User: The target is the glucose-like IIB component of a PTS system from Bacillota.

Target sequence: MVEEFKHDAKALLSHVGGSENIQAVTHCATRMRFALKDPKQADAKAIEELKSVKGTFTQSGQFQVIIGNKVADFYNEFEKVSGVSGTSKADVKEAAAANNQN

Starting antibody Fv, numbered sequentially along each chain: VH: EVKLVESGGGLVQPGGSRKLSCAASGFTFSEDFMAWVRQAPGKGPEWVAFIDNNGDETYYADTVTGRFTISRENAKNTLYLEMSSLRSEDTAMYYCARIFLKDFFVPIFAYWGQGTSVTVSS VL: DVVMTQTPLSLPVSLGDQASISCRSSQSAEEFFGHSVLHWYLQKPGQSPKLLIYKTSNLFSGVPDRFSGSGSGTDFTLKISRVEAEDLGVYFCSQTSEESRTFGGGTKLEIK

The two are predicted to dock like this:
Amino acid sequence: MVEEFKHDAKALLSHVGGSENIQAVTHCATRMRFALKDPKQADAKAIEELKSVKGTFTQSGQFQVIIGNKVADFYNEFEKVSGVSGTSKADVKEAAAANNQN
Amino acid sequence: EVKLVESGGGLVQPGGSRKLSCAASGFTFSEDFMAWVRQAPGKGPEWVAFIDNNGDETYYADTVTGRFTISRENAKNTLYLEMSSLRSEDTAMYYCARIFLKDFFVPIFAYWGQGTSVTVSS
Amino acid sequence: DVVMTQTPLSLPVSLGDQASISCRSSQSAEEFFGHSVLHWYLQKPGQSPKLLIYKTSNLFSGVPDRFSGSGSGTDFTLKISRVEAEDLGVYFCSQTSEESRTFGGGTKLEIK
């Protein structure tokens, strides 16, 4: 499982446009939540093909990736591969709102 | 058989504190999300707090935020609700609920205990 | 918050009647990204609520098939094809997501 999450976290990072396209990232109880600088760089179809990913959607300016109840473990692997850490849910919400107005 | 047994209720004065416990058995407690739901007499249920399987994600109703703390001890199969600054509006039957996640992200209060009563009396 | 409004508040019946209970949500409970978040519970006197139907129309384990659920968007219905004595009590609808979790005020199913 850790090897699978590590593999899929690397793929997810690539498919959201890399660390430079991430304004903020966090997770809720079941989903990864991204505020992306350019949402068009998210390849939702490729992301949904990842074994760890159960679906994607966008809500309130956040690109969201459904992982399920092991999302905290997935986020930890994503944090390691992306180098993006320390982001709060409030920070993602603020970043997503700013992007929507631009 | 799924069993959820709440304890720790009783009579308490306004401004007081209580800690509720819920003993779980009959399922792998550490794999499931859990919640507290309360019901005042003659009213519909009101969700109070929600915790993920690891205890990492916690959510609170606006009516209890800053006063109540949900926690869990997976090694002891036990869910907790610490309540402080209690008000008369907190008077209710408090239920422990086991959550099923449907489609990996739809939480459903699938099993409820029998409840423990908390009465906040001035 | 999402407000769940049930009608009627009280539903008097005779045993063997059909019964229909309505629930309206202030925001869509069907279209949370293609997943229903609307559920039904029965609370018998002196007991905790028991799950009957989840995600609009799915019967929970052990629930008799005389119960059915339907609806879409903001309007949902619970039906009982032939009311039995064990069906008496208070019915609650509920919507749940990580963002919102609310219950209706209840519909009391009781004997005429």

Model: All structures and changes in binding here are computed predictions, and no measurement has confirmed them.

User: The first mutant combines H:F104W and L:F32H, where H: and L: mark the antibody's heavy and light chains and target residues go unprefixed. H:F104 in CDR-H3 packs against K54, and L:F32 in CDR-L1 grazes Q59. Is it a better binder than the start?

Model: No, it is predicted to be far poorer, with no reliable pose. Tryptophan may be too bulky, or histidine too polar, but the two effects cannot be separated. The start remains the working design.

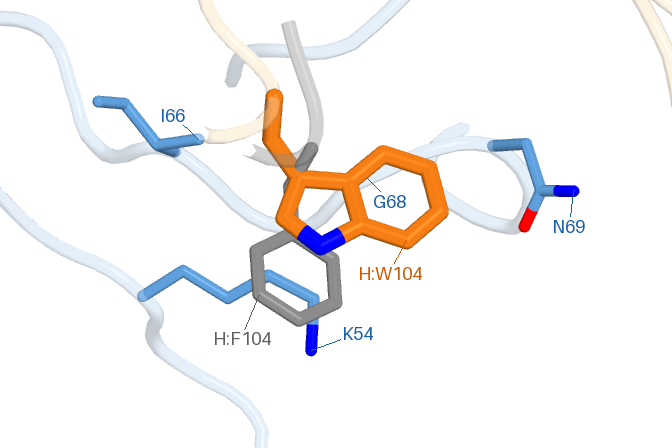
H:F104W near K54, I66, G68 and N69, with the old side chain gray, the new one orange and target residues blue. Here and below, any dashes link polar atoms that lie close in one sampled model; the description keeps to bonds found in a majority of the models.

User: H:E31, in CDR-H1, hydrogen-bonds to N69 through its backbone. How would you describe the impact of H:E31P?

Model: Strongly negative, most likely, so it is dropped. The model cannot place this mutant with confidence. Proline restricts the backbone, which might disturb the loop here.

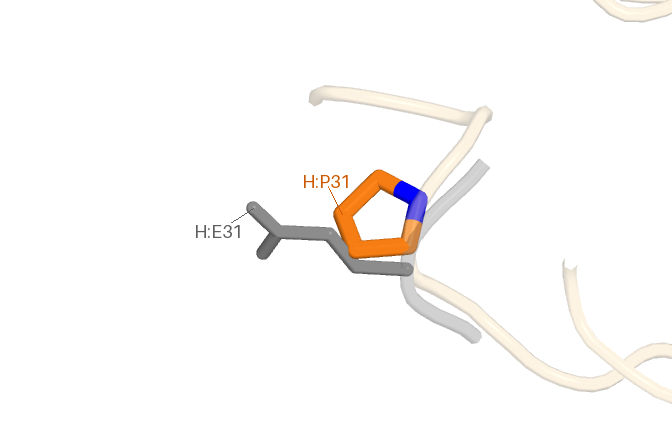
H:E31P laid onto the earlier design's pose, with no target residue close enough to draw.

User: L:F33, in CDR-L1, rests against F57 and Q59 on a target strand. Is the L:F33S mutant a stronger binder?

Model: No, it is predicted to be much weaker and is discarded. No dependable pose emerges. Serine probably gives up the ring's packing and is too short to offer anything in return.

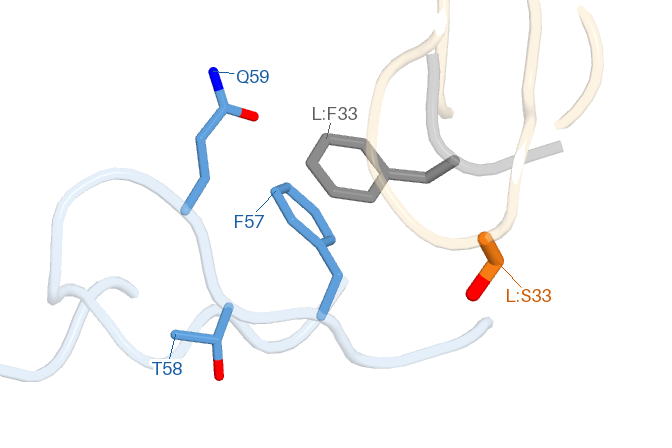
L:F33S beside F57, T58 and Q59.

User: Does L:F33N, replacing that same ring against F57 and Q59, reduce binding?

Model: No, it increases predicted binding, and this becomes the working design. L:N33 hydrogen-bonds to the backbone of T56 and still packs against F57, which L:F32 now contacts too. Asparagine's amide probably reaches a backbone group that serine cannot, so a ring is not essential here.

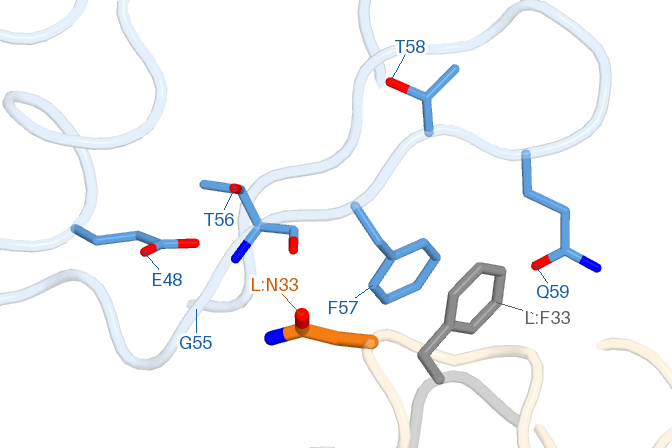
L:F33N with E48 and the target stretch from G55 to Q59.

User: The heavy chain's H:F33, in CDR-H1, packs against the target loop residues A29, T30 and N69. Give a verdict on H:F33L: tighter, looser or the same?

Model: Looser, by prediction, so phenylalanine stays. Leucine only brushes A29, and H:F105 loses its contact with T30. H:E57 gains packing on H27 and H:Y59 a hydrogen bond to K89, apparently without compensating. The broad ring seems to bridge the two target loops better.

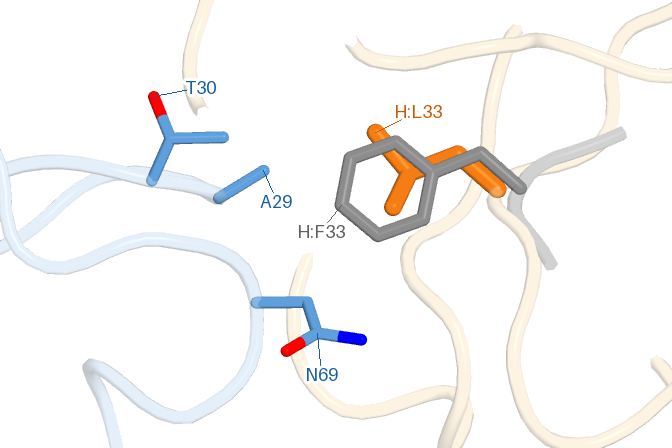
H:F33L facing A29, T30 and N69.

User: H:E31 now only skims N69, while H:F105 in CDR-H3 packs against T30, F57 and I66. Does H:E31D with H:F105S make a better binder than the working design?

Model: No, a far poorer one in the prediction, and neither is kept. H:D31 still skims N69, and H:S105 hydrogen-bonds to T30 and R31. The pose shifts, with H:E57 losing C28 and A29, and L:F32 losing Q59. Lost hydrophobic packing is a plausible cause, though neither mutation is isolated.

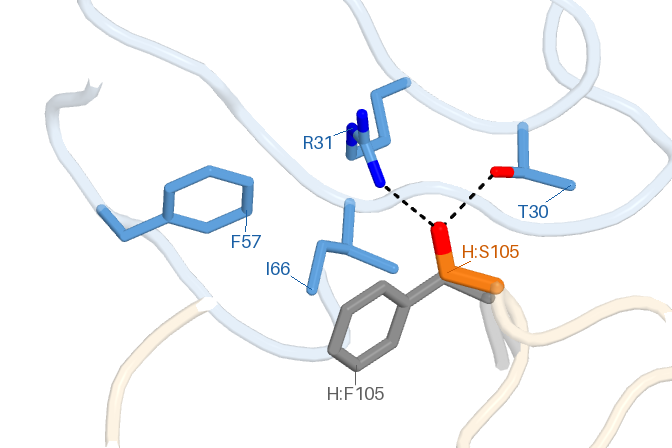
H:F105S among T30, R31, F57 and I66.

User: What is the impact of H:F105E alone, replacing the ring that sits on T30, F57 and I66?

Model: Very negative, most likely, and the working design stands. No convincing complex forms in the model. A carboxylate probably suits this largely nonpolar patch poorly, even with R31 nearby.

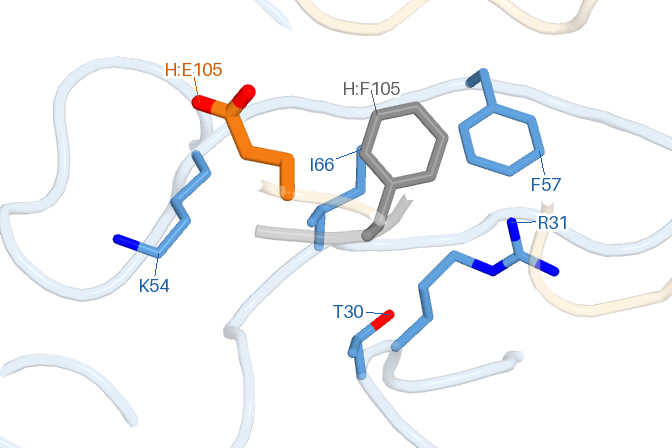
H:F105E with T30, R31, K54, F57 and I66.

User: H:N53 in CDR-H2 packs against N69, and H:F104 against K54. Is the mutant with H:N53D and H:F104G stronger?

Model: No, it is computed to be much weaker and is set aside. It docks differently: H:D53 packs against and hydrogen-bonds to T30 and forms a salt bridge with R31, while the H:G104 backbone hydrogen-bonds to E48 and T56. These bonds apparently cannot replace the original fit, and either mutation could be responsible.

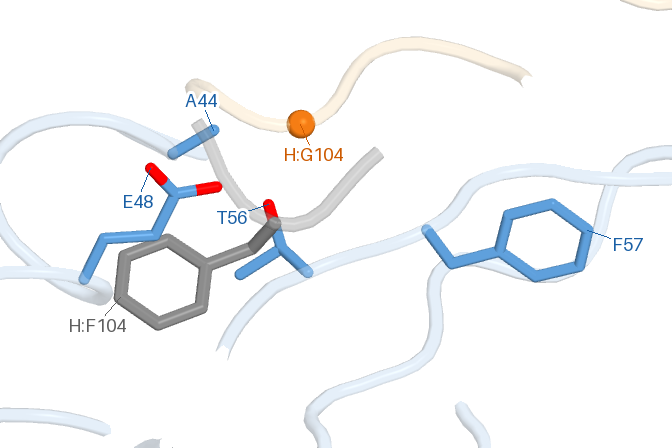
H:F104G near A44, E48, T56 and F57, with the old binder laid onto the new pose.

User: With L:N33 in place and H:E31 just grazing N69, does H:E31P reduce binding?

Model: Yes, predicted binding falls sharply, again without a trustworthy pose, so it is not adopted. So slight a contact does little to explain the loss, and loop shape may matter more.

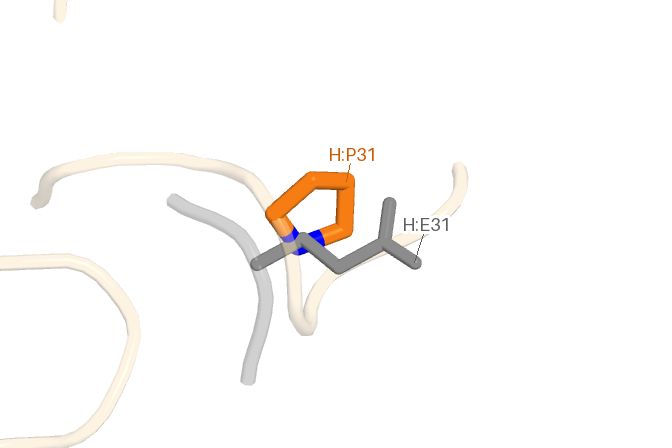
H:E31P, with no target residue near enough to be shown.

User: Now H:E31P is paired with H:D56S. H:E31 grazes N69, and H:D56 in CDR-H2 has no steady target contact. Tighter, looser or the same?

Model: Tighter, the model predicts, and both join L:F33N in the working design. The H:P31 backbone hydrogen-bonds to N69, while H:S56 makes no lasting contact either. Since proline alone does badly, H:D56S appears to change how it is tolerated, but the contacts do not show why. Whether serine would help alone is unknown.

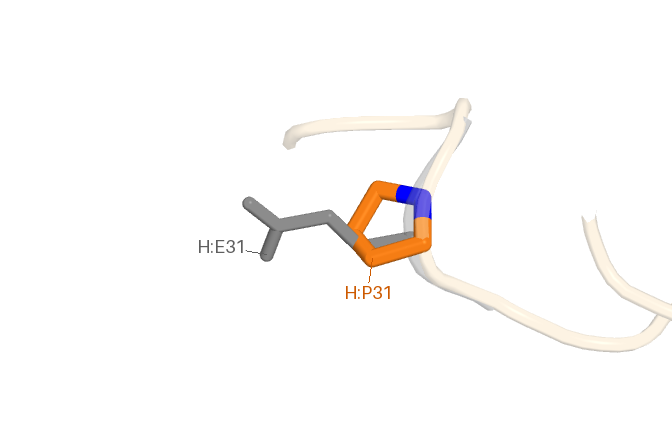
H:E31P in the double mutant, with no target residue within drawing range.

User: L:E99 in CDR-L3 forms salt bridges with R31 and R33. Is L:E99Q a better binder than the working design?

Model: No, it is expected to be far poorer, and glutamate stays. The pose becomes uncertain. Glutamine is about the same size but neutral, which suggests that the two arginines need a negative partner.

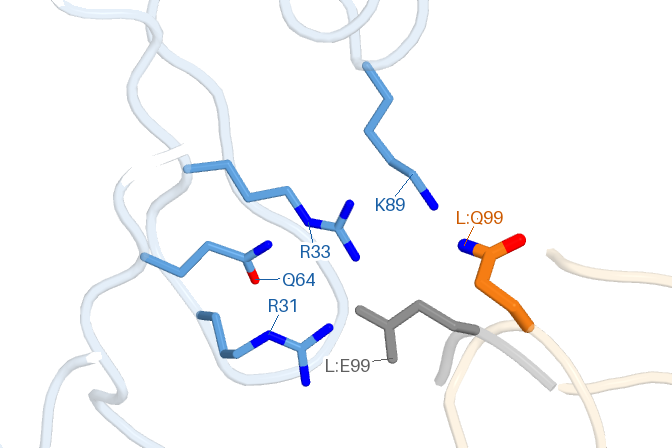
L:E99Q with R31, R33, Q64 and K89.

User: H:D103 in CDR-H3 lightly touches I66, and L:F32 packs against F57 and Q59. What is the impact of H:D103L with L:F32I?

Model: Heavily negative, most likely, so both are left out. No pose can be trusted. Branched isoleucine may fit F57 less well than a flat ring, or the aspartate may help shape CDR-H3; this pair cannot tell us which.

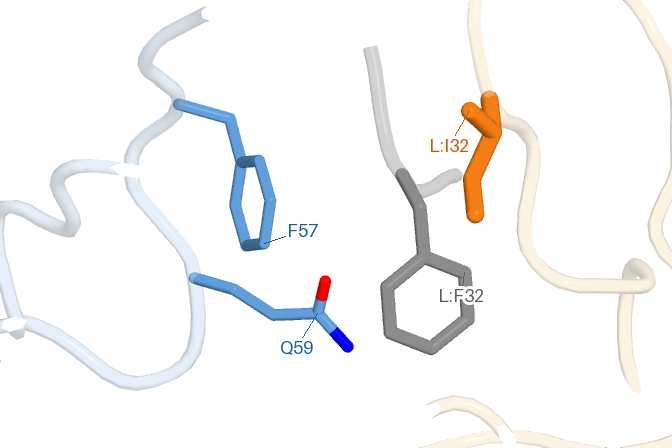
L:F32I beside F57 and Q59, with the mutant laid onto the earlier design's pose.

User: H:F104 lies against K54. L:E98 in CDR-L3 packs along C28, A29 and T30, hydrogen-bonds to the A29 and T30 backbones and the T30 side chain, and forms a salt bridge with R31. Is the mutant with H:F104A and L:E98G stronger?

Model: No, it is predicted to be much weaker, with no credible docking, and is rejected. Glycine has no side chain to sustain that network, though losing the H:F104 ring may also contribute.

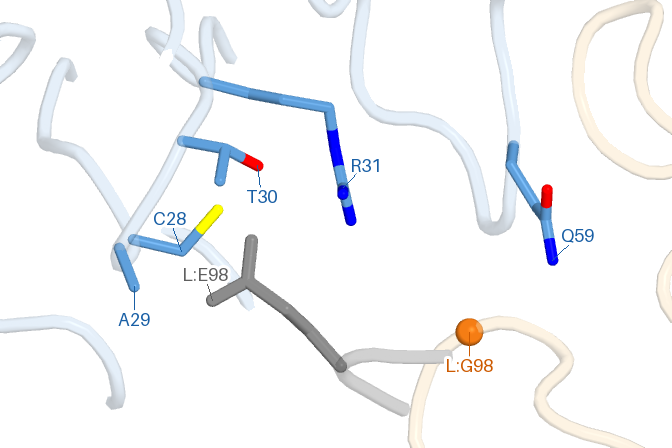
L:E98G near C28, A29, T30, R31 and Q59, with the mutant laid onto the earlier design's pose.

User: H:E57 in CDR-H2 packs against C28 and A29 and forms a salt bridge with K89. Does H:E57W reduce binding?

Model: Yes, greatly, according to the prediction, so glutamate is retained. Tryptophan hydrogen-bonds to H27 and packs against H27, C28, A29 and K89. The wider contact apparently does not make up for the lost charge pair.

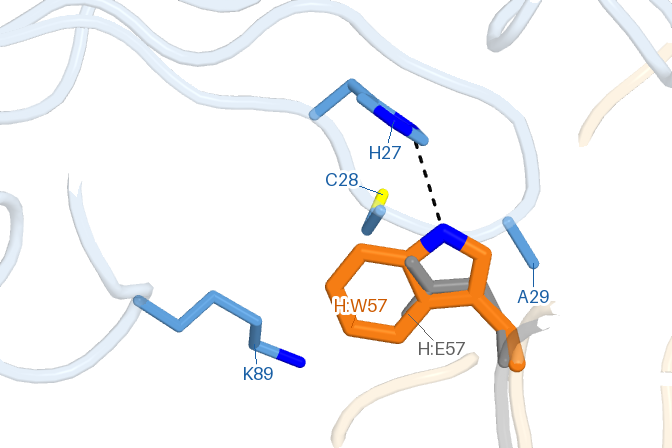
H:E57W against H27, C28, A29 and K89.

User: H:N53 now has only a glancing contact with N69. What is the verdict on H:N53S?

Model: Much looser in the model, and it is not carried forward. Serine still glances off N69. H:F50 and H:Y59 gain packing on A29, and L:E98 gains a salt bridge with R33, but L:E98 loses its packing on C28 and A29 and its hydrogen bond to the A29 backbone. Asparagine may therefore support the fit indirectly.

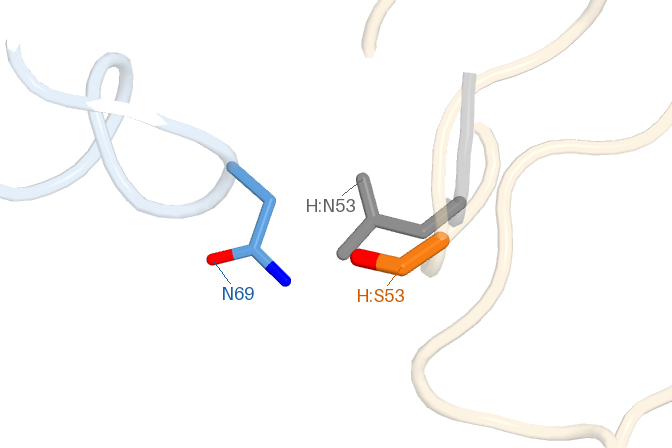
H:N53S next to N69.

User: With H:F104 on K54 and L:E99 bridging R31 and R33, does H:F104I plus L:E99D give a better binder?

Model: No, the predicted binder is far poorer and has no well-defined pose, so the working design is unchanged. Aspartate keeps the charge but may be too short, and isoleucine may pack less well along the lysine. Neither is tested alone.

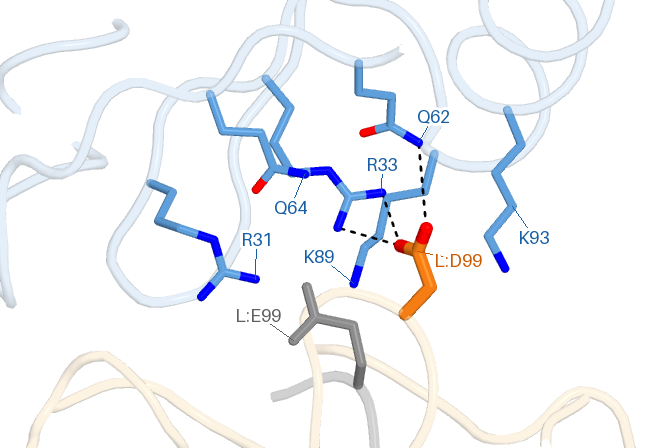
L:E99D with R31, R33, Q62, Q64, K89 and K93.

User: H:E57 contacts C28 and A29 and pairs with K89, while L:N33 bonds to the T56 backbone and packs against F57. What is the impact of H:E57Q with L:N33S?

Model: Strongly negative, most likely, and neither is taken up. The model finds no secure placement. Losing the K89 salt bridge or the T56 hydrogen bond could each account for it.

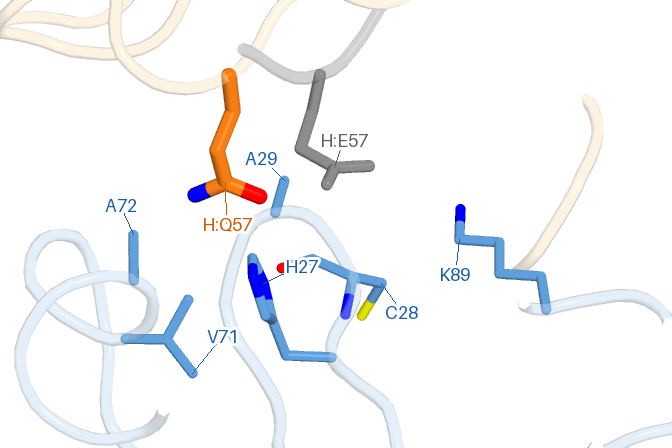
H:E57Q with H27, C28, A29, V71, A72 and K89.

User: Which design comes out best overall?

Model: The one carrying H:E31P, H:D56S and L:F33N. It is predicted to bind far better than the start, with moderate confidence in the modelled interface.

Its sequence: VH: EVKLVESGGGLVQPGGSRKLSCAASGFTFSPDFMAWVRQAPGKGPEWVAFIDNNGSETYYADTVTGRFTISRENAKNTLYLEMSSLRSEDTAMYYCARIFLKDFFVPIFAYWGQGTSVTVSS VL: DVVMTQTPLSLPVSLGDQASISCRSSQSAEEFNGHSVLHWYLQKPGQSPKLLIYKTSNLFSGVPDRFSGSGSGTDFTLKISRVEAEDLGVYFCSQTSEESRTFGGGTKLEIK

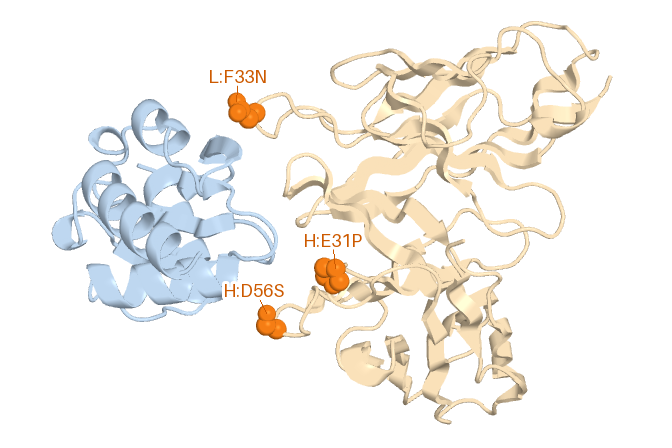
The final complex, with the target pale blue, the binder pale orange and side chains that differ from the start as orange spheres.

User: What does this target want from a binder?

Model: The predictions favor glutamates facing its basic residues: L:E99 for R31 and R33, H:E57 for K89, and probably L:E98, which pairs with R31 and grips the C28 to T30 loop. They favor phenylalanine at H:33, across A29, T30 and N69, and at H:105, over T30, R31, F57 and I66. The rings of H:F104 on K54 and L:F32 on F57 and Q59 look worth keeping, although they are only ever changed alongside other mutations.

At L:33, asparagine reaching the T56 backbone is preferred to phenylalanine or serine. H:Y59 supplies a hydrogen bond to the A29 backbone, H:L101 packs against T30, and H:N53 matters more than its light contact suggests.

The predictions argue against removing the charge at L:99 or H:57, shrinking H:F33, putting a polar or charged residue at H:105, and introducing H:P31 without H:S56.